# Side-chain changes in a minibinder against Ubiquitin-fold modifier-conjugating enzyme 1

Our target was Ubiquitin-fold modifier-conjugating enzyme 1.

Target sequence: MADEATRRVVAELPLLKTNAGPRDRELWVQRLKEEYQALIKYVENNKNADNDWFRLESNKEGTRWFGKCWYIHDLLKYEFALEFDIPVTYPSTAPEIAIPELDGKTAKMYRGGKICLTDHFKPLWARNVPKFGLAHLMALGVRFRQWGVGGVCV

Starting minibinder: RYINVYKKAKGDDKEGFDEILDALKEIIDATEDEEDKEKLEEIYDAVKEAKDEGGDVYALIEADLDDDGKLDYYIFILIETGDEIQHFSLSRSR

Predicted starting complex, target first:
Amino acid sequence: MADEATRRVVAELPLLKTNAGPRDRELWVQRLKEEYQALIKYVENNKNADNDWFRLESNKEGTRWFGKCWYIHDLLKYEFALEFDIPVTYPSTAPEIAIPELDGKTAKMYRGGKICLTDHFKPLWARNVPKFGLAHLMALGVRFRQWGVGGVCV
Amino acid sequence: RYINVYKKAKGDDKEGFDEILDALKEIIDATEDEEDKEKLEEIYDAVKEAKDEGGDVYALIEADLDDDGKLDYYIFILIETGDEIQHFSLSRSR
């Protein structure tokens, strides 16, 4: 179950309309427009809230994504790379984010730093297809504080 | 020097387009990597074409171009002109 702060963040993100995955040619281009718009809005919201914590980029086809995340804990700023591929069944199936640098550092990761999403995530995602996109994936799936990053390494 | 542009420029908002173009030009002029410079020039040309055609641009541009251990780009741009949609993202390729 998402906490109240996370629910507020997600509620401010633009909803997407186009139900298309990477094999749908022109519709995929339209979906990518919506993804870029939502991500730009999310970054804008984060800058305005003084919590500018990530950037993403994609390959030309929009099917492979890469990024950086910044997490502040005890006045230290940690930087992690993240990556994910868009599954062929997207948006019905959410991408699996990997943060390889956290592999083995928290119980919330599978092999290779793939995030182990909660039991609440998949039903929430499914209920919101195709309205949730990559911005929603970032807001719901990347949870450094809840993962204990910075304090776990003791 | 930092840069930072965070802008939506729509239709005939020429000042908004010029802010984006000026930032890209400054990044191009400061960039030493020829492959990145070519990509940045492609982005500049696409934004300028959108300005000339009355399109829309949504741009996140950061940079940092010196030293100092911070960004070095994080360009993330969506351009919509007529029926065409283009998107660009770029970080330094070192």
């Amino acid at each position: 179950m998402a906490d109240e702060a996370t629910r507020r963040v997600v509620a401010e993100l633009p909803l997407l309309k186009t139900n298309a995955g990477p094999r749908d040619r022109e519709l995929w281009v339209q979906r990518l427009k919506e993804e870029y718009q939502a991500l730009i809005k999310y970054v804008e919201n984060n800058k305005n809230a003084d919590n500018d914590w990530f950037r993403l980029e994609s390959n030309k086809e929009g099917t492979r994504w890469f990024g950086k995340c910044w997490y502040i804990h005890d006045l230290l700023k940690y930087e992690f790379a993240l990556e994910f591929d868009i599954p062929v069944t997207y948006p019905s199936t959410a991408p699996e984010i990997a943060i390889p640098e956290l592999d083995g550092k928290t119980a919330k990761m599978y092999r290779g730093g793939k995030i182990c999403l909660t039991d609440h995530f998949k039903p929430l995602w499914a209920r919101n297809v195709p309205k949730f996109g990559l911005a929603h994936l970032m807001a719901l799936g990347v949870r450094f504080r809840q993962w204990g990053v910075g304090g776990v390494c003791v | 020097r930092y840069i930072n542009v965070y802008k939506k420029a729509k239709g005939d908002d020429k000042e908004g387009f010029d802010e984006i173009l000026d930032a890209l030009k400054e990044i191009i002029d400061a960039t030493e990597d020829e492959e990145d410079k070519e990509k940045l020039e492609e982005i500049y040309d696409a934004v300028k074409e959108a300005k000339d055609e009355g399109g829309d641009v949504y741009a996140l541009i950061e940079a940092d171009l010196d030293d100092d251990g911070k960004l070095d780009y994080y360009i993330f741009i969506l351009i919509e002109t007529g029926d065409e949609i283009q998107h660009f993202s770029l970080s330094r390729s070192r």

Every structure and every verdict on binding here came from computation, with no experiment behind it.

## Round 1: F76P

We began on the binder's third strand, with F76 changed to proline. The phenylalanine had rested against a largely hydrophobic patch of the target: Y36, L39, I40, L56 and W65.

The variant ranked far worse than the starting design, our first baseline, and could not be placed reliably on the target. Proline lacks a backbone NH and fits strands poorly, so it probably cost both packing and sheet structure.

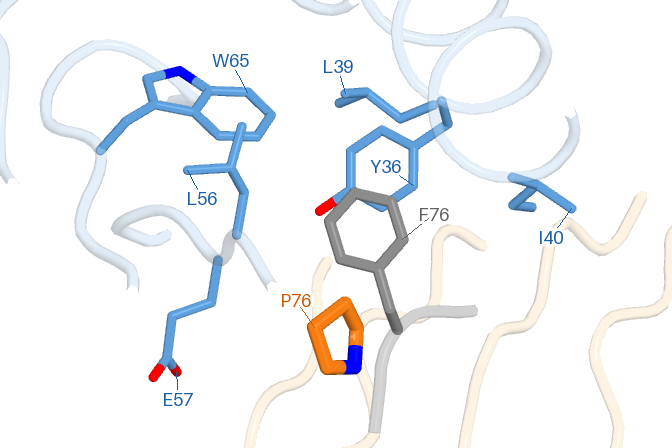
F76P, with the old side chain in gray, the new one in orange, and target residues including Y36, L39 and I40 in blue. The close-ups each come from a single predicted structure, whose polar contacts are dashed; some don't hold up in repeat predictions, and the text doesn't count them.

## Round 2: I85E and S91R

Next came a pair of changes on the binder's fourth strand. I85, which lay against target K33, became glutamate, and S91, which hydrogen-bonded to target E57, became arginine.

The modelled interaction got much weaker, leaving no dependable pose. Each new charge was opposite to that of its target neighbour, so pairing charges on paper was evidently not enough. Either change could have been responsible.

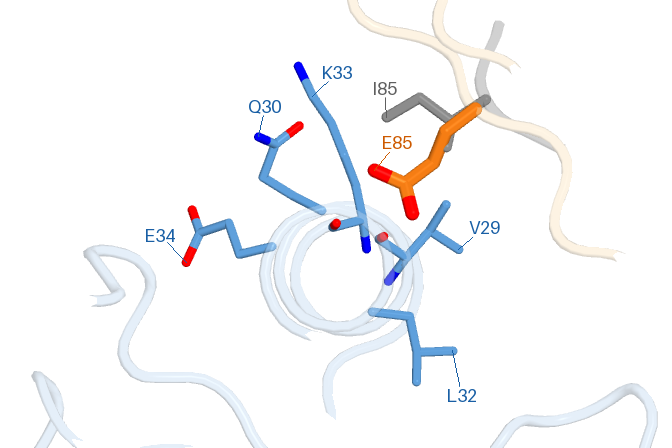
I85E, laid onto the earlier design's pose, near target V29, L32 and K33.

## Round 3: F76L and I85W

Here binder F76, on the hydrophobic patch, became leucine, while I85, beside target K33, became tryptophan.

This pair ranked worse, and its position on the target was uncertain. Leucine may have filled the patch less well, or tryptophan may have crowded its neighbours.

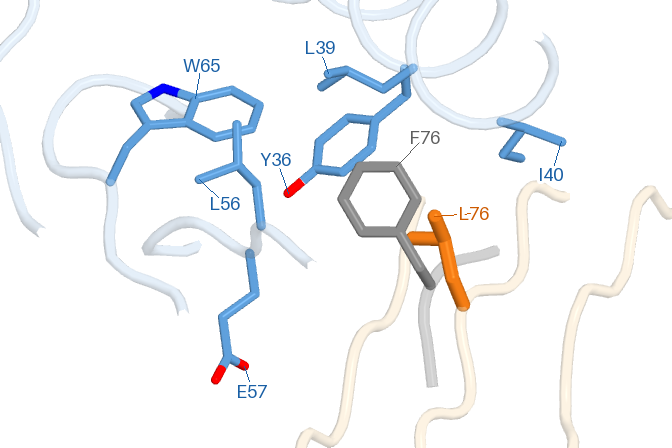
F76L among target Y36, L39, I40, L56 and W65.

## Round 4: Y74F

Y74, on the binder's third strand, leaned on target R55, K68 and W70. Changing it to phenylalanine removed its hydroxyl.

The result ranked far worse, with no trustworthy placement. That suggested the hydroxyl mattered, but it had made no hydrogen bond to the target in the baseline, so the contacts did not explain the drop.

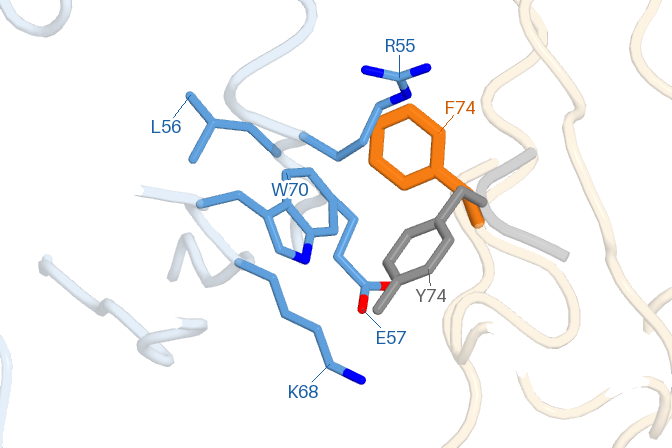
Y74F beside target R55, K68 and W70.

## Round 5: Y74D and F88W

The same binder tyrosine now became aspartate. Alongside it, F88 on the fourth strand, which only grazed target Y36, became tryptophan.

Together they made the modelled interaction much weaker, and the complex was unresolved. Despite the positive target residues R55 and K68 nearby, a short aspartate may have been a poor substitute for a ring. The tryptophan could also have contributed.

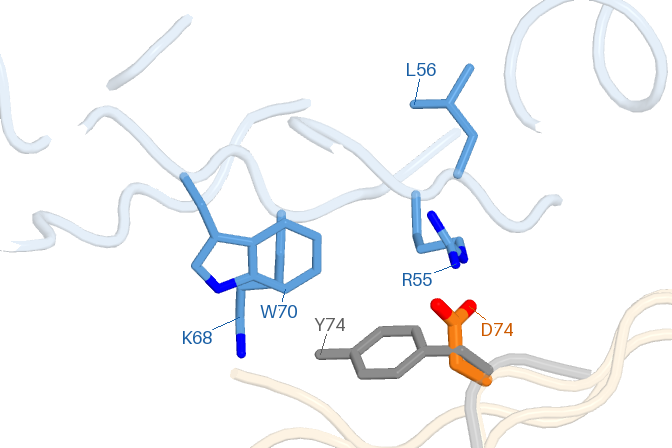
Y74D, superimposed on the earlier design's pose, with target R55, L56, K68 and W70.

## Round 6: F76K

Back at binder position 76, lysine replaced the ring that touched target L39, I40 and their neighbours.

It ranked far below the baseline. No reliable contacts emerged, but a likely reason was the cost of burying a charge among hydrophobic side chains.

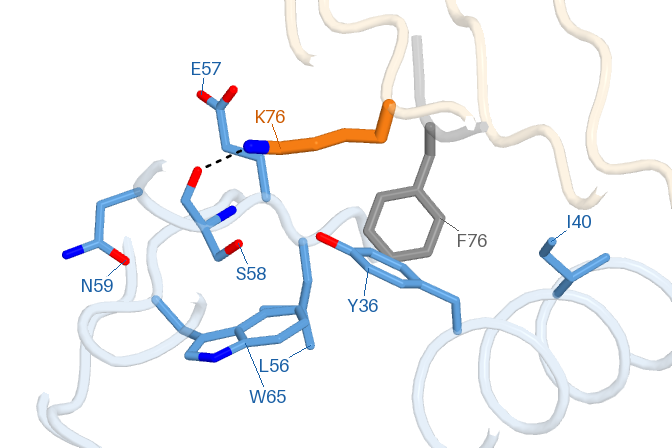
F76K near target Y36, I40, L56 and W65.

## Round 7: F76V

What about valine? This change gave the binder a small, branched side chain that favors strands, where F76 had spanned the patch from target Y36 to W65.

The modelled interaction weakened sharply, and the binder found no convincing position. Valine was presumably too short to reach across the patch.

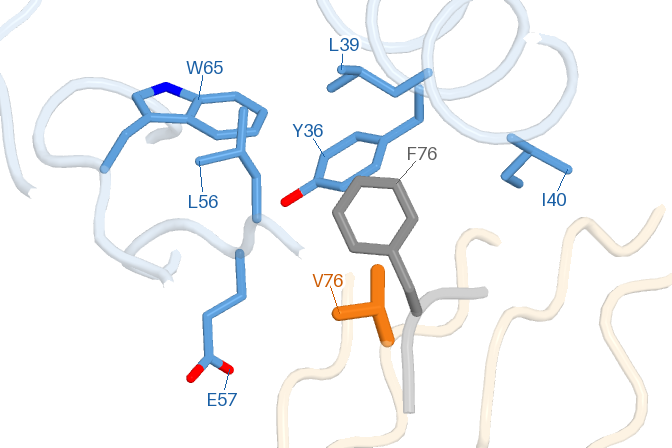
F76V facing target Y36, L39, I40 and L56.

## Round 8: F76N

Binder F76 then became asparagine, offering the same target patch a neutral amide.

This ranked far worse too, again without a credible pose. A short polar group probably gave up packing while finding few partners for its hydrogen bonds.

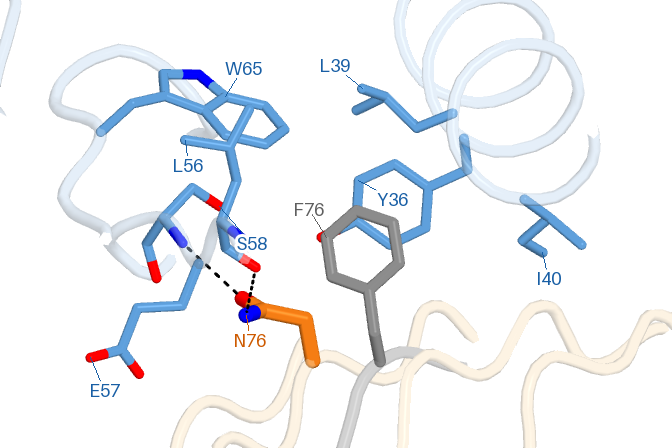
F76N with target Y36, L39, I40, S58 and W65.

## Round 9: A23V and F76L

A23, in the binder's first helix, had no lasting contact with the target. It became valine, and F76 on the hydrophobic patch became leucine.

The design ranked far worse, and its docking was doubtful. Both variants carrying F76L had now lost ground, which cast suspicion on leucine's fit, though it was never tested alone. A23V might also have disturbed the binder's own fold.

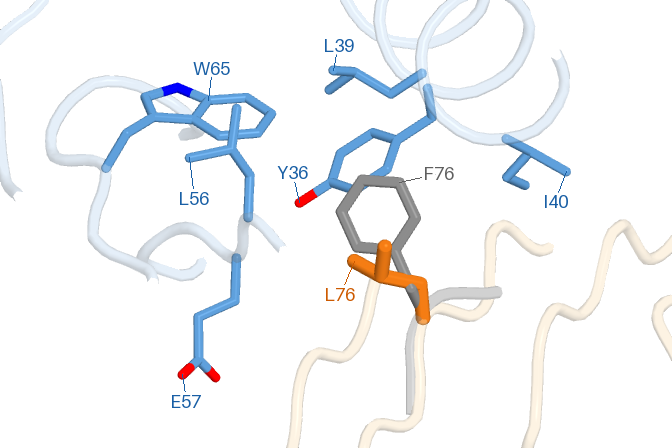
F76L opposite target Y36, I40, L56 and W65.

## Round 10: L60F

On the binder's second strand, L60 touched I40 and V43 of a target helix. It became phenylalanine.

The modelled interaction got much stronger, and L60F entered the baseline. F60 lay against target V43, K47 and R55, no longer touching I40. Elsewhere, binder Y58 met target Q37, and binder Y74 left target K68 and W70 to pack against L56 and hydrogen-bond to its backbone. Binder F76 lost its own contact with L56. The larger ring seemed to bridge the target's helix and strand, perhaps helping its neighbours settle.

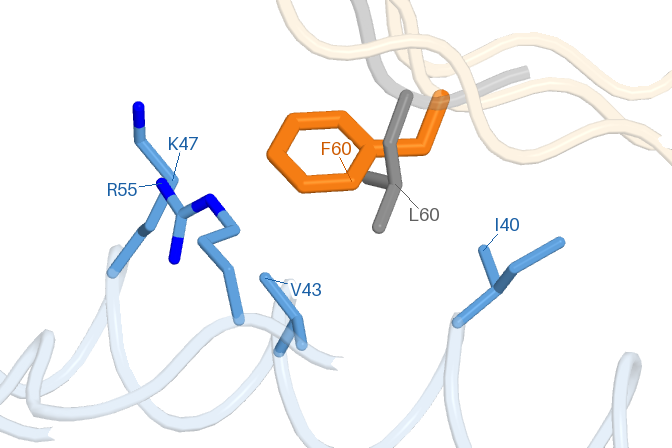
L60F amid target I40, V43, K47 and R55.

## Round 11: I77V

Working from that baseline, we came to I77 on the binder's third strand, which only brushed target Y36. Valine shortened it by one carbon.

The variant ranked far worse and had no well-defined placement. So faint a contact did not account for this; the isoleucine may have supported the binder's core instead.

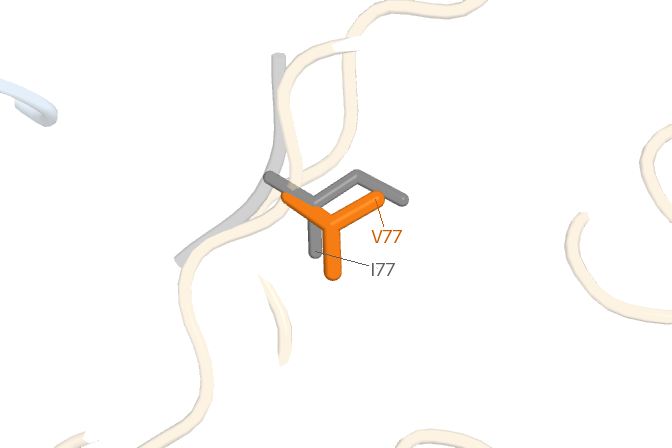
I77V, laid onto the earlier design's pose, with no target residue close enough to draw.

## Round 12: F60V

Binder F60, in contact with target V43, K47 and R55, was changed to valine.

A much weaker modelled interaction followed, with no pose worth interpreting. Phenylalanine had now outranked both leucine and valine, suggesting that this position rewarded reach and a broad surface.

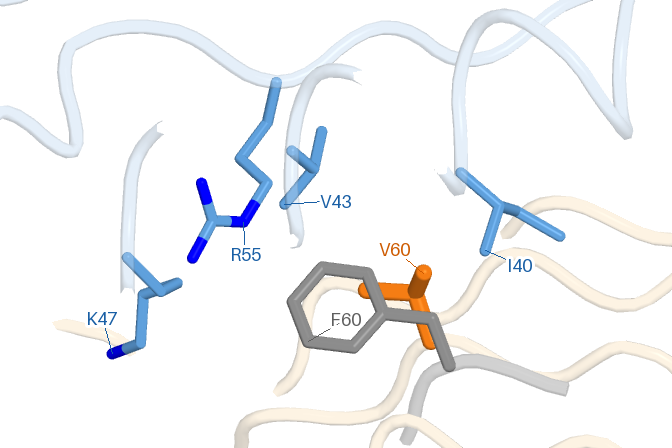
F60V beside target I40, V43, K47 and R55.

## Round 13: L78E

L78, on the binder's third strand, nestled against target K33, Y36 and Q37. It became glutamate.

This change ranked far worse and left the arrangement of the chains uncertain. Although target K33 offered an opposite charge, stripping water from a carboxylate in this packed spot probably cost more than it returned.

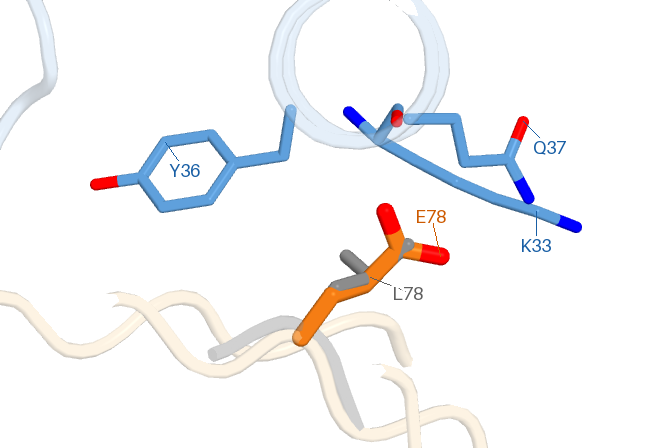
L78E, overlaid on the earlier design's pose, with target K33, Y36 and Q37.

## Round 14: Y6T

On the binder's first strand, Y6 became threonine. The tyrosine had touched target I40, E44 and K47 in the starting design, but held no steady contact in the current baseline.

The design ranked better, so Y6T was carried forward with L60F. T6 packed against target E44. Binder Y2 gained a hydrogen bond to target K47, binder E62 packed against that lysine, and binder D72 formed a salt bridge with target R55. Meanwhile, binder F60 lost touch with target K47 and R55, as did binder H87 with target L32. A smaller residue well suited to strands may have let this part of the sheet sit more comfortably.

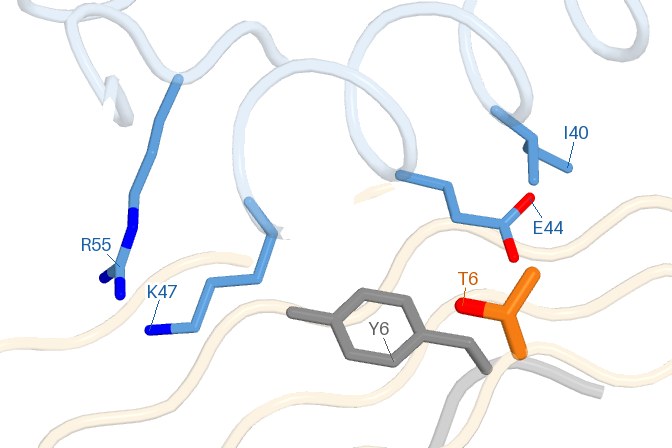
Y6T near target I40, E44, K47 and R55.

## Round 15: E62D and F76M

E62, on the binder's second strand, formed salt bridges with target K47 and R55 while lying near the like-charged D52. It became aspartate, and binder F76, on the hydrophobic patch, became methionine.

The modelled interaction grew stronger, and both changes joined the baseline. D62 kept the bridge to K47, lost the one to R55 and remained near D52. M76 covered target Y36, L39 and I40, but not L56 or W65. Binder N4 and F60 gained packing against target K47, while binder Y2 lost its hydrogen bond there.

Long, flexible and nonpolar, methionine may have fitted where branched or polar replacements had not. But those were tried before L60F and Y6T, and neither of this round's changes was tested alone, so neither could claim the gain.

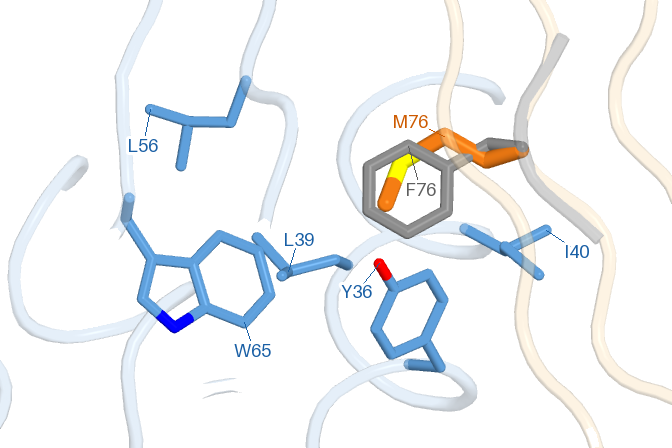
F76M with target Y36, L39, I40, L56 and W65.

## Round 16: L78Q and E80D

On the binder's third strand, L78, against target K33, Y36 and Q37, became glutamine. E80, which packed against K33 and formed a salt bridge with it, became aspartate.

The ranking was essentially unchanged, and the baseline stood. Q78 touched K33 and Q37, hydrogen-bonding to Q37 and the K33 backbone, while D80 kept the salt bridge. Binder M76 reached target V43. Binder H87 regained target L32, but lost its hydrogen bond to Y36 and its contacts with K60. Gains and losses plausibly cancelled, and a neutral amide seemed easier to accommodate at position 78 than glutamate had been.

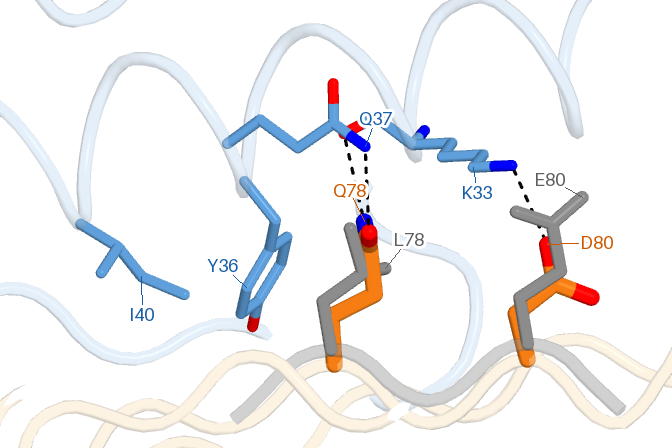
L78Q and E80D alongside target K33, Y36, Q37 and I40.

## The best design: Y6T, L60F, E62D and F76M

The design from round 15 finished on top, ranking far better than the start, with a confidently predicted interface.

Final sequence: RYINVTKKAKGDDKEGFDEILDALKEIIDATEDEEDKEKLEEIYDAVKEAKDEGGDVYAFIDADLDDDGKLDYYIMILIETGDEIQHFSLSRSR

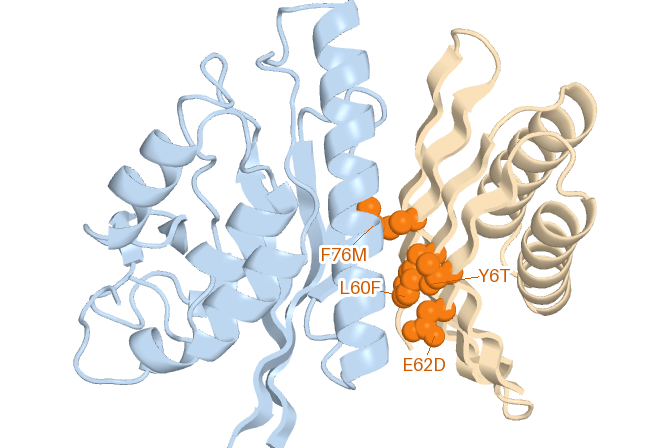
The whole final complex, with the target in pale blue, the binder in pale orange, and side chains that differ from the start as orange spheres.

So what did this target want? The predictions favored a binder sheet with a nonpolar centre: phenylalanine at 60 against target V43 and K47, phenylalanine or methionine at 76 against Y36, L39 and I40, and tyrosine at 74 against R55 and L56. Leucine suited binder position 78, with glutamine tolerated alongside E80D, and threonine outranked tyrosine at 6.

Around that centre, the favored model paired binder D62, D72 and E80 with target K47, R55 and K33, respectively. Binder I85 packed against target V29 and K33, while binder H87 and S89 hydrogen-bonded to target Y36, and binder S91 to target R55 and E57.

The predictions argued against proline, lysine or short side chains at binder position 76, valine at 60, glutamate at 78, and the charged pair I85E and S91R. They also favored leaving Y74 and I77 intact, since even a small trim to either made the modelled interaction much weaker.